The target, a bacterial DUF503 family protein: MVFSLGRIALYLREKPPSLKEKRRVVKSLKDRIRARFNVSISEVDNQDLRHRATLGIALVCSDRKQAQTISDRIVEFIREAKKVEIIEHDFIIENY

The starting binder, a nanobody: QVQLVESGGGVVQPGRSLRLSCAASGSISNITDVGWYRQAPGKQRELVASIFLNSGFINYADSVKGRFTISRDNSKNTMYLQMNSLKPEDTAVYYCYAWKASSSGGRSDRSTGYWGQGTQVTVSS

Computed backbone of the complex, before any changes:
């Protein structure tokens, strides 16, 4: 079996007026990703910053090529989002 | 580090074609993905096309699907964007980008994004 663990650091293009509004933007993005991809996803850093969010993503597959492809598609899905910009993206893909 | 230089922009009439080039130099090992963004005046930068080198995945924005083709020439470290059937809405500064992983041995540790200076494409009568 193959797993992918991803860390994606985001900048919110329009600084939300409050942490509540920031969390709403981040929740909307997480929900859209979960609706399209079979992944576990959480905000894992920068929870106290209005203009930053770091997402942790995990998935399992039977095939390394599939794991890489799904991970790449998630990055592109986020890049198409209007409210955020990717600062960093890193994925570890390993066999077990 | 990675240096990216765009070329091939210009002024063209609607319906015509342009081919943009992005030449990469410097420390170009471990590039994970490359592509093009564009920015029209007063708008946010938007993704146009991308290639992920490990998976071979290629993506296009809906607005350019069927008209634009992204490609690479590995022997020249150059990426291309063939833009056919150009419309006034395609008028923008076009930027190439590359993301580079700092790790070796098949593990990504941290990716850094590099950008070119941009090339102007203007589509008008």
């Amino acid at each position: 079996m193959v797993f992918s663990l991803g860390r994606i650091a985001l900048y919110l293009r329009e600084k939300p007026p409050s942490l509540k509004e920031k969390r709403r933007v981040v929740k909307s993005l997480k929900d859209r990703i979960r609706a399209r991809f079979n992944v576990s996803i959480s905000e894992v850093d920068n929870q106290d910053l209005r203009h930053r969010a770091t997402l942790g993503i995990a998935l399992v597959c039977s095939d390394r090529k599939q794991a890489q492809t799904i991970s790449d598609r998630i990055v592109e899905f986020i890049r198409e989002a209007k409210k955020v910009e990717i600062i960093e993206h890193d994925f570890i893909i390993e066999n077990y | 580090q990675v240096q990216l230089v765009e070329s091939g922009g210009g002024v063209v009439q609607p319906g015509r074609s342009l081919r943009l080039s992005c030449a990469a130099s410097g420390s170009i090992s471990n590039i994970t993905d490359v592509g093009w963004y564009r920015q029209a005046p007063g708008k946010q930068r938007e993704l146009v096309a991308s290639i992920f080198l490990n998976s071979g995945f290629i993506n296009y924005a809906d607005s350019v699907k069927g008209r634009f083709t992204i490609s690479r020439d590995n022997s020249k470290n150059t990426m291309y964007l063939q833009m056919n059937s150009l419309k006034p809405e395609d008028t923008a500064v076009y930027y190439c980008y590359a993301w580079k992983a700092s790790s070796s041995g098949g593990r990504s540790d941290r990716s850094t994004g590099y950008w070119g200076q941009g090339t102007q494409v203007t589509v008008s009568s």

The site spans a target helix, from Gln68 to Glu80, and a strand, from Glu85 to Glu94, with a few neighbouring residues. Numbering is sequential along each chain, and all substitutions are in the binder. Every structure and outcome here is computed rather than measured.

Is the predicted effect on affinity of aspartate in place of Ser55 (CDR2) and lysine in place of Asp109 (CDR3) positive, negative, or null?

Negative. One substitution adds a charge and the other reverses one, but neither design can be placed reliably on the target, so no contact explains the result. The starting design stays.

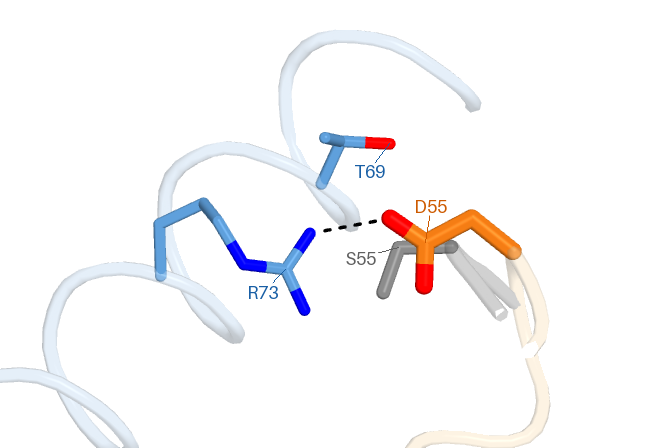
Aspartate in place of Ser55 near target Thr69 and Arg73, with the old binder overlaid on the new pose (old side chain gray, new orange, target residues blue). Only one of the repeated predictions is pictured each time, with dashes for its possible hydrogen bonds; the discussion ignores those that don't recur across predictions.

Would you expect lysine in place of Ser55 and serine in place of Trp99 (CDR3) to destabilise the complex?

Yes, the complex is likely destabilised. Losing a large aromatic side chain may cost buried surface, though there is still no dependable pose to confirm it.

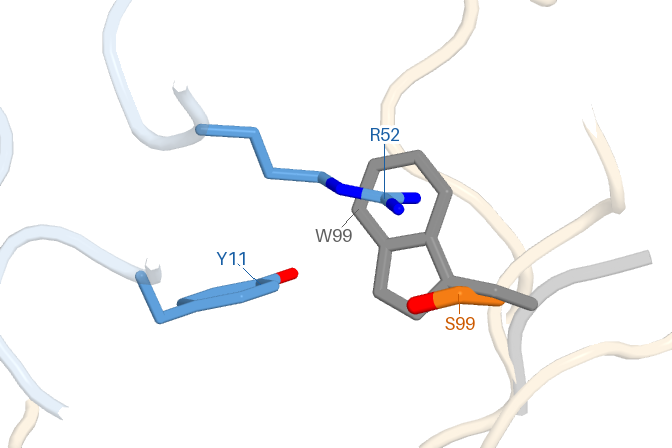
Serine in place of Trp99 near target Tyr11 and Arg52, with the old binder overlaid on the new pose.

True or false: valine in place of Phe57 (CDR2) would outperform the running best in predicted binding?

True, and the substitution is kept. A well-defined pose emerges, with Val57 against Asp72 and Arg73 of the target helix. These contacts do not reveal why phenylalanine fares worse.

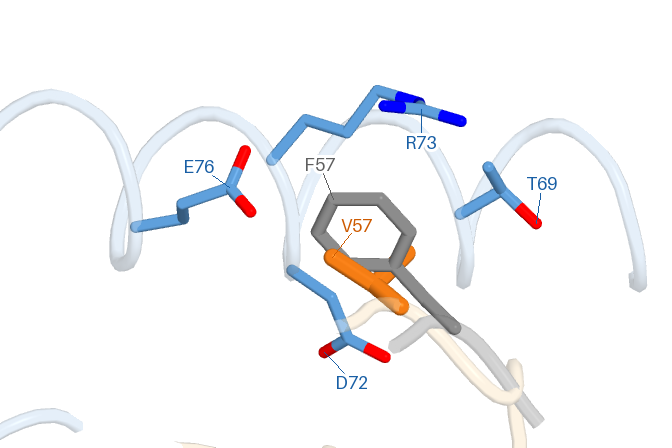
Valine in place of Phe57, with target Asp72, Arg73 and Glu76.

With asparagine in place of Phe52 (CDR2), in which direction, if any, does predicted binding move?

Sharply downward. Phe52 rests on target Asp72 and Val75, whereas the variant has no reliable pose. In this version of the binder, the ring's packing seems hard to spare.

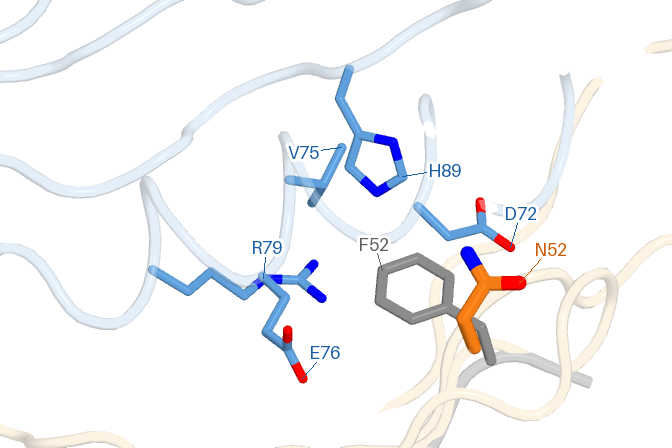
Asparagine in place of Phe52, overlaid on the earlier pose near target Asp72, Val75 and Glu76.

What verdict describes the predicted binding consequence of tyrosine in place of Val57, phenylalanine in place of Trp99 and arginine in place of Asp109?

Improvement. Tyr57 retains valine's contacts and also reaches target Glu76. Trp99 lay against target Ile87, Glu88 and His89; Phe99 gives up Glu88 and a hydrogen bond to His89 but adds Arg79 and Ile86. Position 109, previously without a steady partner, forms backbone hydrogen bonds with target Asp90 and Phe91, and binder Arg107 gains a salt bridge to target Glu94. Removing an acid beside this acidic strand plausibly helps, but the three substitutions share the credit and all carry forward.

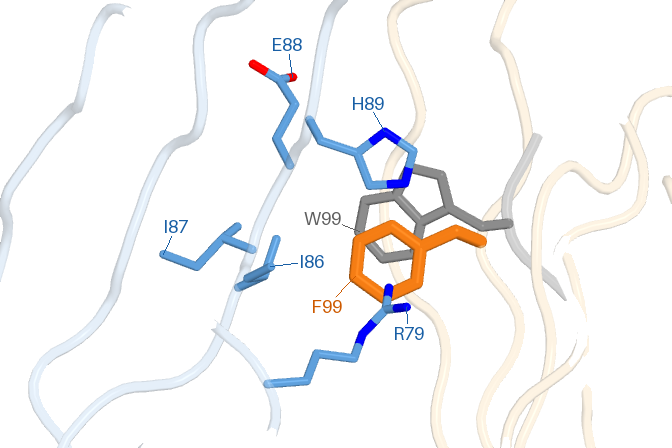
Phenylalanine in place of Trp99, with target Arg79, Ile86, Ile87 and His89.

Do arginine in place of Asn54 (CDR2) and asparagine in place of Arg109 tighten or loosen the modelled complex?

They tighten it, and both are kept. Position 54 touches target Gln68 before and after. Asn109 retains the backbone bond to target Asp90 but loses the one to Phe91. The contacts leave the gain unexplained, although a positive charge at 109 appears unnecessary.

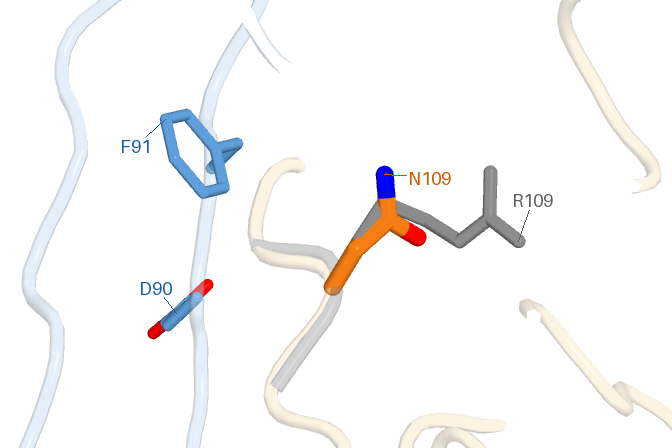
Asparagine in place of Arg109, with target Asp90 and Phe91.

Is the effect of aspartate in place of Tyr97 (CDR3) on predicted affinity positive, negative, or null?

Strongly negative. Tyr97 lies against target Arg79 and hydrogen-bonds to it, while Asp97 makes no lasting contact and the pose shifts. An acid might seem a natural partner for arginine, but aspartate is probably too short and lacks the ring's packing surface.

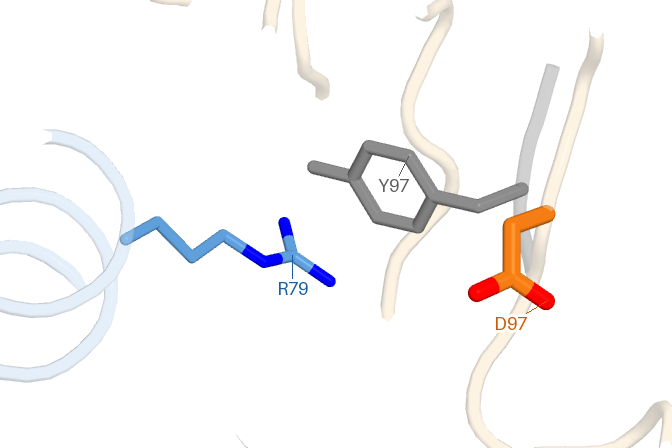
Aspartate in place of Tyr97, with target Arg79.

Would you expect threonine in place of Ile28 (CDR1) and asparagine in place of Phe52 to destabilise the complex?

No, the complex is likely stabilised, and both join the running best. Position 28 has no steady target contact either way. Asn52 loses the ring's contact with target Val75, stays against Asp72 and Glu76, and adds a hydrogen bond to Glu76. The same substitution fared badly in the fourth round. Perhaps the contacts gained since then hold the pose well enough for a polar group to pay off, though Thr28 may also contribute.

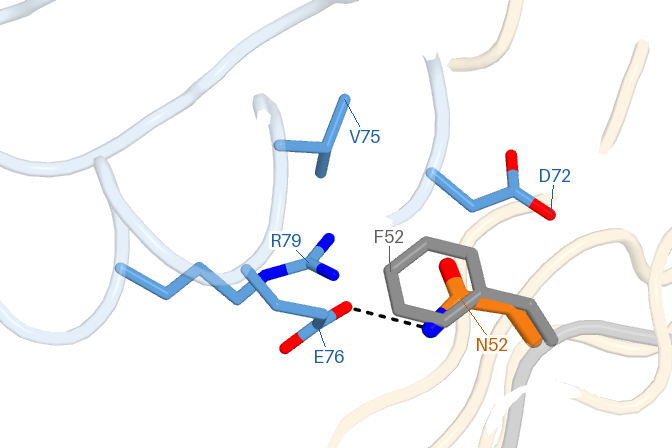
Asparagine in place of Phe52, with target Asp72, Val75 and Glu76.

True or false: serine in place of Ala101 and leucine in place of Arg107, both in CDR3, would beat the running best in predicted binding?

False, they would fall far short. Arg107 lies along target Ile92 and Glu94, forming a salt bridge with the latter, while leucine only grazes that region. Position 101 has no steady contact in either design, so the lost charge pair and packing are the likelier cause.

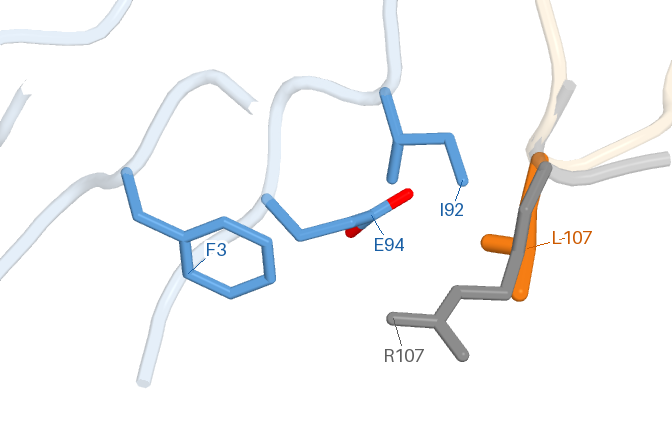
Leucine in place of Arg107, with target Phe3, Ile92 and Glu94.

Which way, if at all, does aspartate in place of Asn59 (CDR2) move predicted binding?

Steeply downward. Asn59 touches target Glu76 and hydrogen-bonds to Glu80, whereas the variant finds no dependable pose. Aspartate has nearly the same shape, but it replaces a hydrogen-bond donor with a negative charge that both glutamates probably repel.

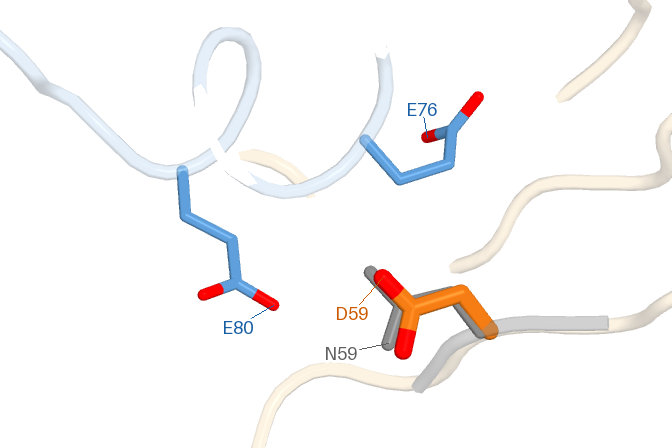
Aspartate in place of Asn59, overlaid on the earlier pose near target Glu76 and Glu80.

What is the predicted binding consequence of aspartate in place of Asn52, lysine in place of Ser55 and glutamine in place of Arg107?

Decline, and a large one. Asn52 and Ser55 hydrogen-bond to target Glu76 and Asp72 respectively, and Arg107 pairs with target Glu94. With all three acids losing their usual partners, the pose becomes uncertain, and no single substitution can be blamed.

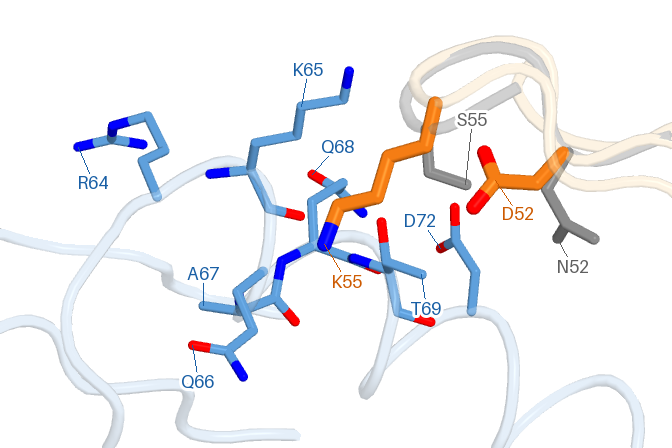
Lysine in place of Ser55 and aspartate in place of Asn52, overlaid on the earlier pose near target Gln68, Thr69 and Asp72.

In the model, do isoleucine in place of Phe99 and glycine in place of Ser108 (CDR3) tighten or loosen the complex?

They loosen it greatly, leaving no trustworthy pose. Branched isoleucine may not reproduce the flat ring's fit against target Arg79, Ile86, Ile87 and His89. Glycine removes the hydroxyl that bonds to target Asp90 and may make the loop floppier. Either could be responsible.

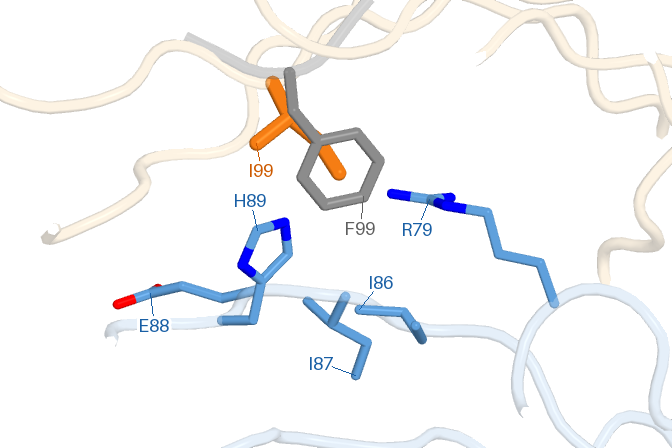
Isoleucine in place of Phe99, with target Arg79, Ile86, Ile87 and His89.

Do tyrosine in place of Phe99 and valine in place of Thr112 (CDR3) have a positive, negative, or null effect on predicted affinity?

Roughly null, so the running best stays. Tyr99 keeps most of the ring's contacts and hydrogen-bonds to the backbone of target Ile86, but no longer packs against Ile87. Val112 only brushes target Glu88, where threonine rested, and binder Tyr97 loses its hydrogen bond to target Arg79. Gains and losses may cancel.

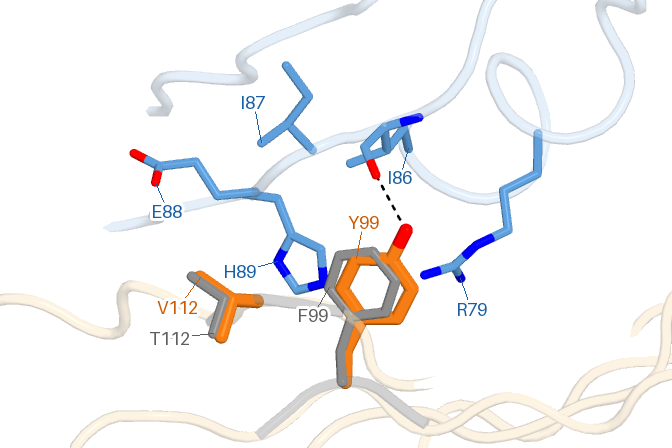
Tyrosine in place of Phe99 and valine in place of Thr112, with target Arg79 and Ile86 through His89.

Would you expect phenylalanine in place of Asn52 and lysine in place of Arg110 (CDR3) to destabilise the complex?

Yes, it is likely destabilised. Lys110 preserves arginine's salt bridge to target Glu88 and backbone bond to Asp90. Phe52 regains target Val75 but cannot hydrogen-bond to Glu76, which bonds to binder Asn59 instead. This suggests that asparagine now suits position 52 better, although the round does not isolate it.

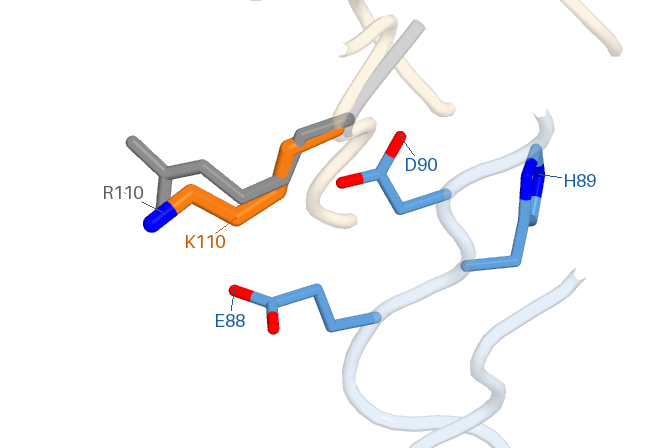
Lysine in place of Arg110, with target Glu88, His89 and Asp90.

True or false: asparagine in place of Ser50 (CDR2), leucine in place of Ser55 and glycine in place of Thr112 would outperform the running best in modelled binding?

False, they would underperform badly, with no reliable pose. The serines hydrogen-bond to target Glu76 and Asp72, and the threonine rests on target Glu88. Larger side chains may crowd the helix while glycine gives up packing, but these effects cannot be separated.

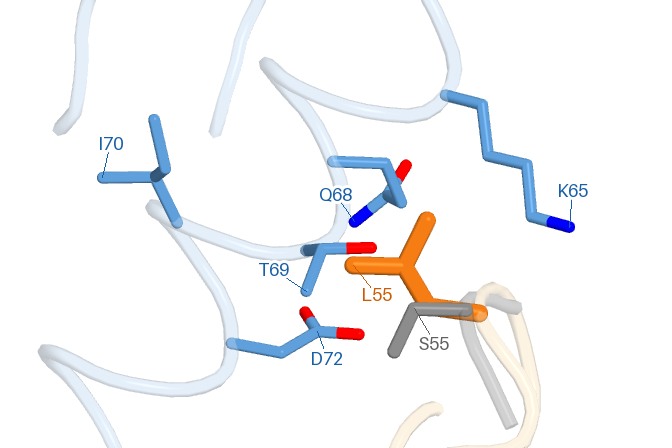
Leucine in place of Ser55, overlaid on the earlier pose near target Gln68, Thr69 and Asp72.

In which direction, if any, does predicted binding change with phenylalanine in place of Tyr57, threonine in place of Tyr97 and glutamate in place of Ser108?

Far downward, and the pose becomes uncertain. Phe57 drops the hydroxyl from a ring lying on target Asp72, Arg73 and Glu76. Thr97 removes the ring against target Arg79, and Glu108 puts an acid where serine bonded to target Asp90. The latter two look more disruptive, but neither is tested alone.

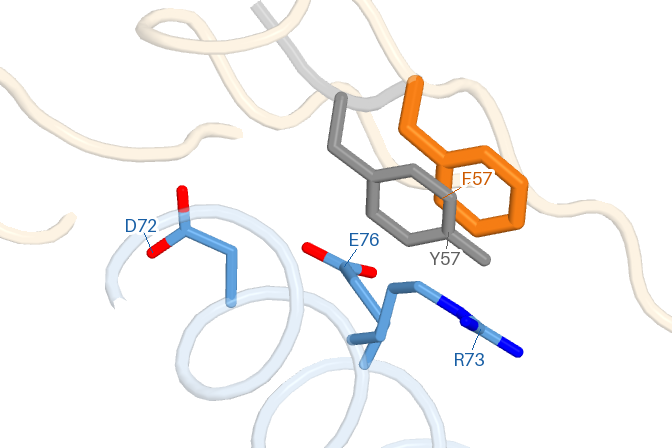
Phenylalanine in place of Tyr57, with target Asp72, Arg73 and Glu76.

The best design overall comes from the eighth round: QVQLVESGGGVVQPGRSLRLSCAASGSTSNITDVGWYRQAPGKQRELVASINLRSGYINYADSVKGRFTISRDNSKNTMYLQMNSLKPEDTAVYYCYAFKASSSGGRSNRSTGYWGQGTQVTVSS

It carries Thr28, Asn52, Arg54, Tyr57, Phe99 and Asn109. It is predicted to bind far better than the start, through a confidently modelled interface.

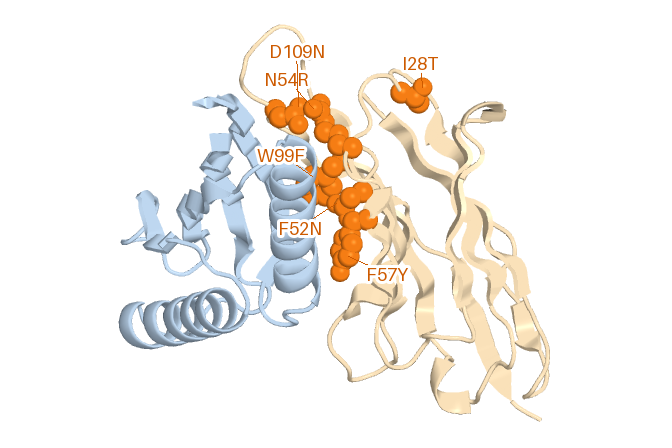
The final complex, with the target pale blue, the binder pale orange and side chains that differ from the start as orange spheres.

The predictions favor a binder that meets the target's acidic helix with compact hydrogen-bond donors at 50, 52, 55 and 59, alongside tyrosine at 57. Asparagine at 52 is favored only in the later, better-connected interface. Aromatic rings at binder positions 97 and 99 suit target Arg79 and the adjacent strand, with phenylalanine or tyrosine apparently acceptable at 99. Along that strand, the favored design pairs Arg107 with target Glu94, Ser108 with target Asp90 and Arg110 with target Glu88, while the backbone at 111 and 113 bonds to that of target His89 and Ile87. The predictions argue against acids facing the target's acids, most clearly at 59, and against losing the ring at 97. Less directly, the combined substitutions also warn against bulk at 55, a nonaromatic residue at 99 and an uncharged one at 107.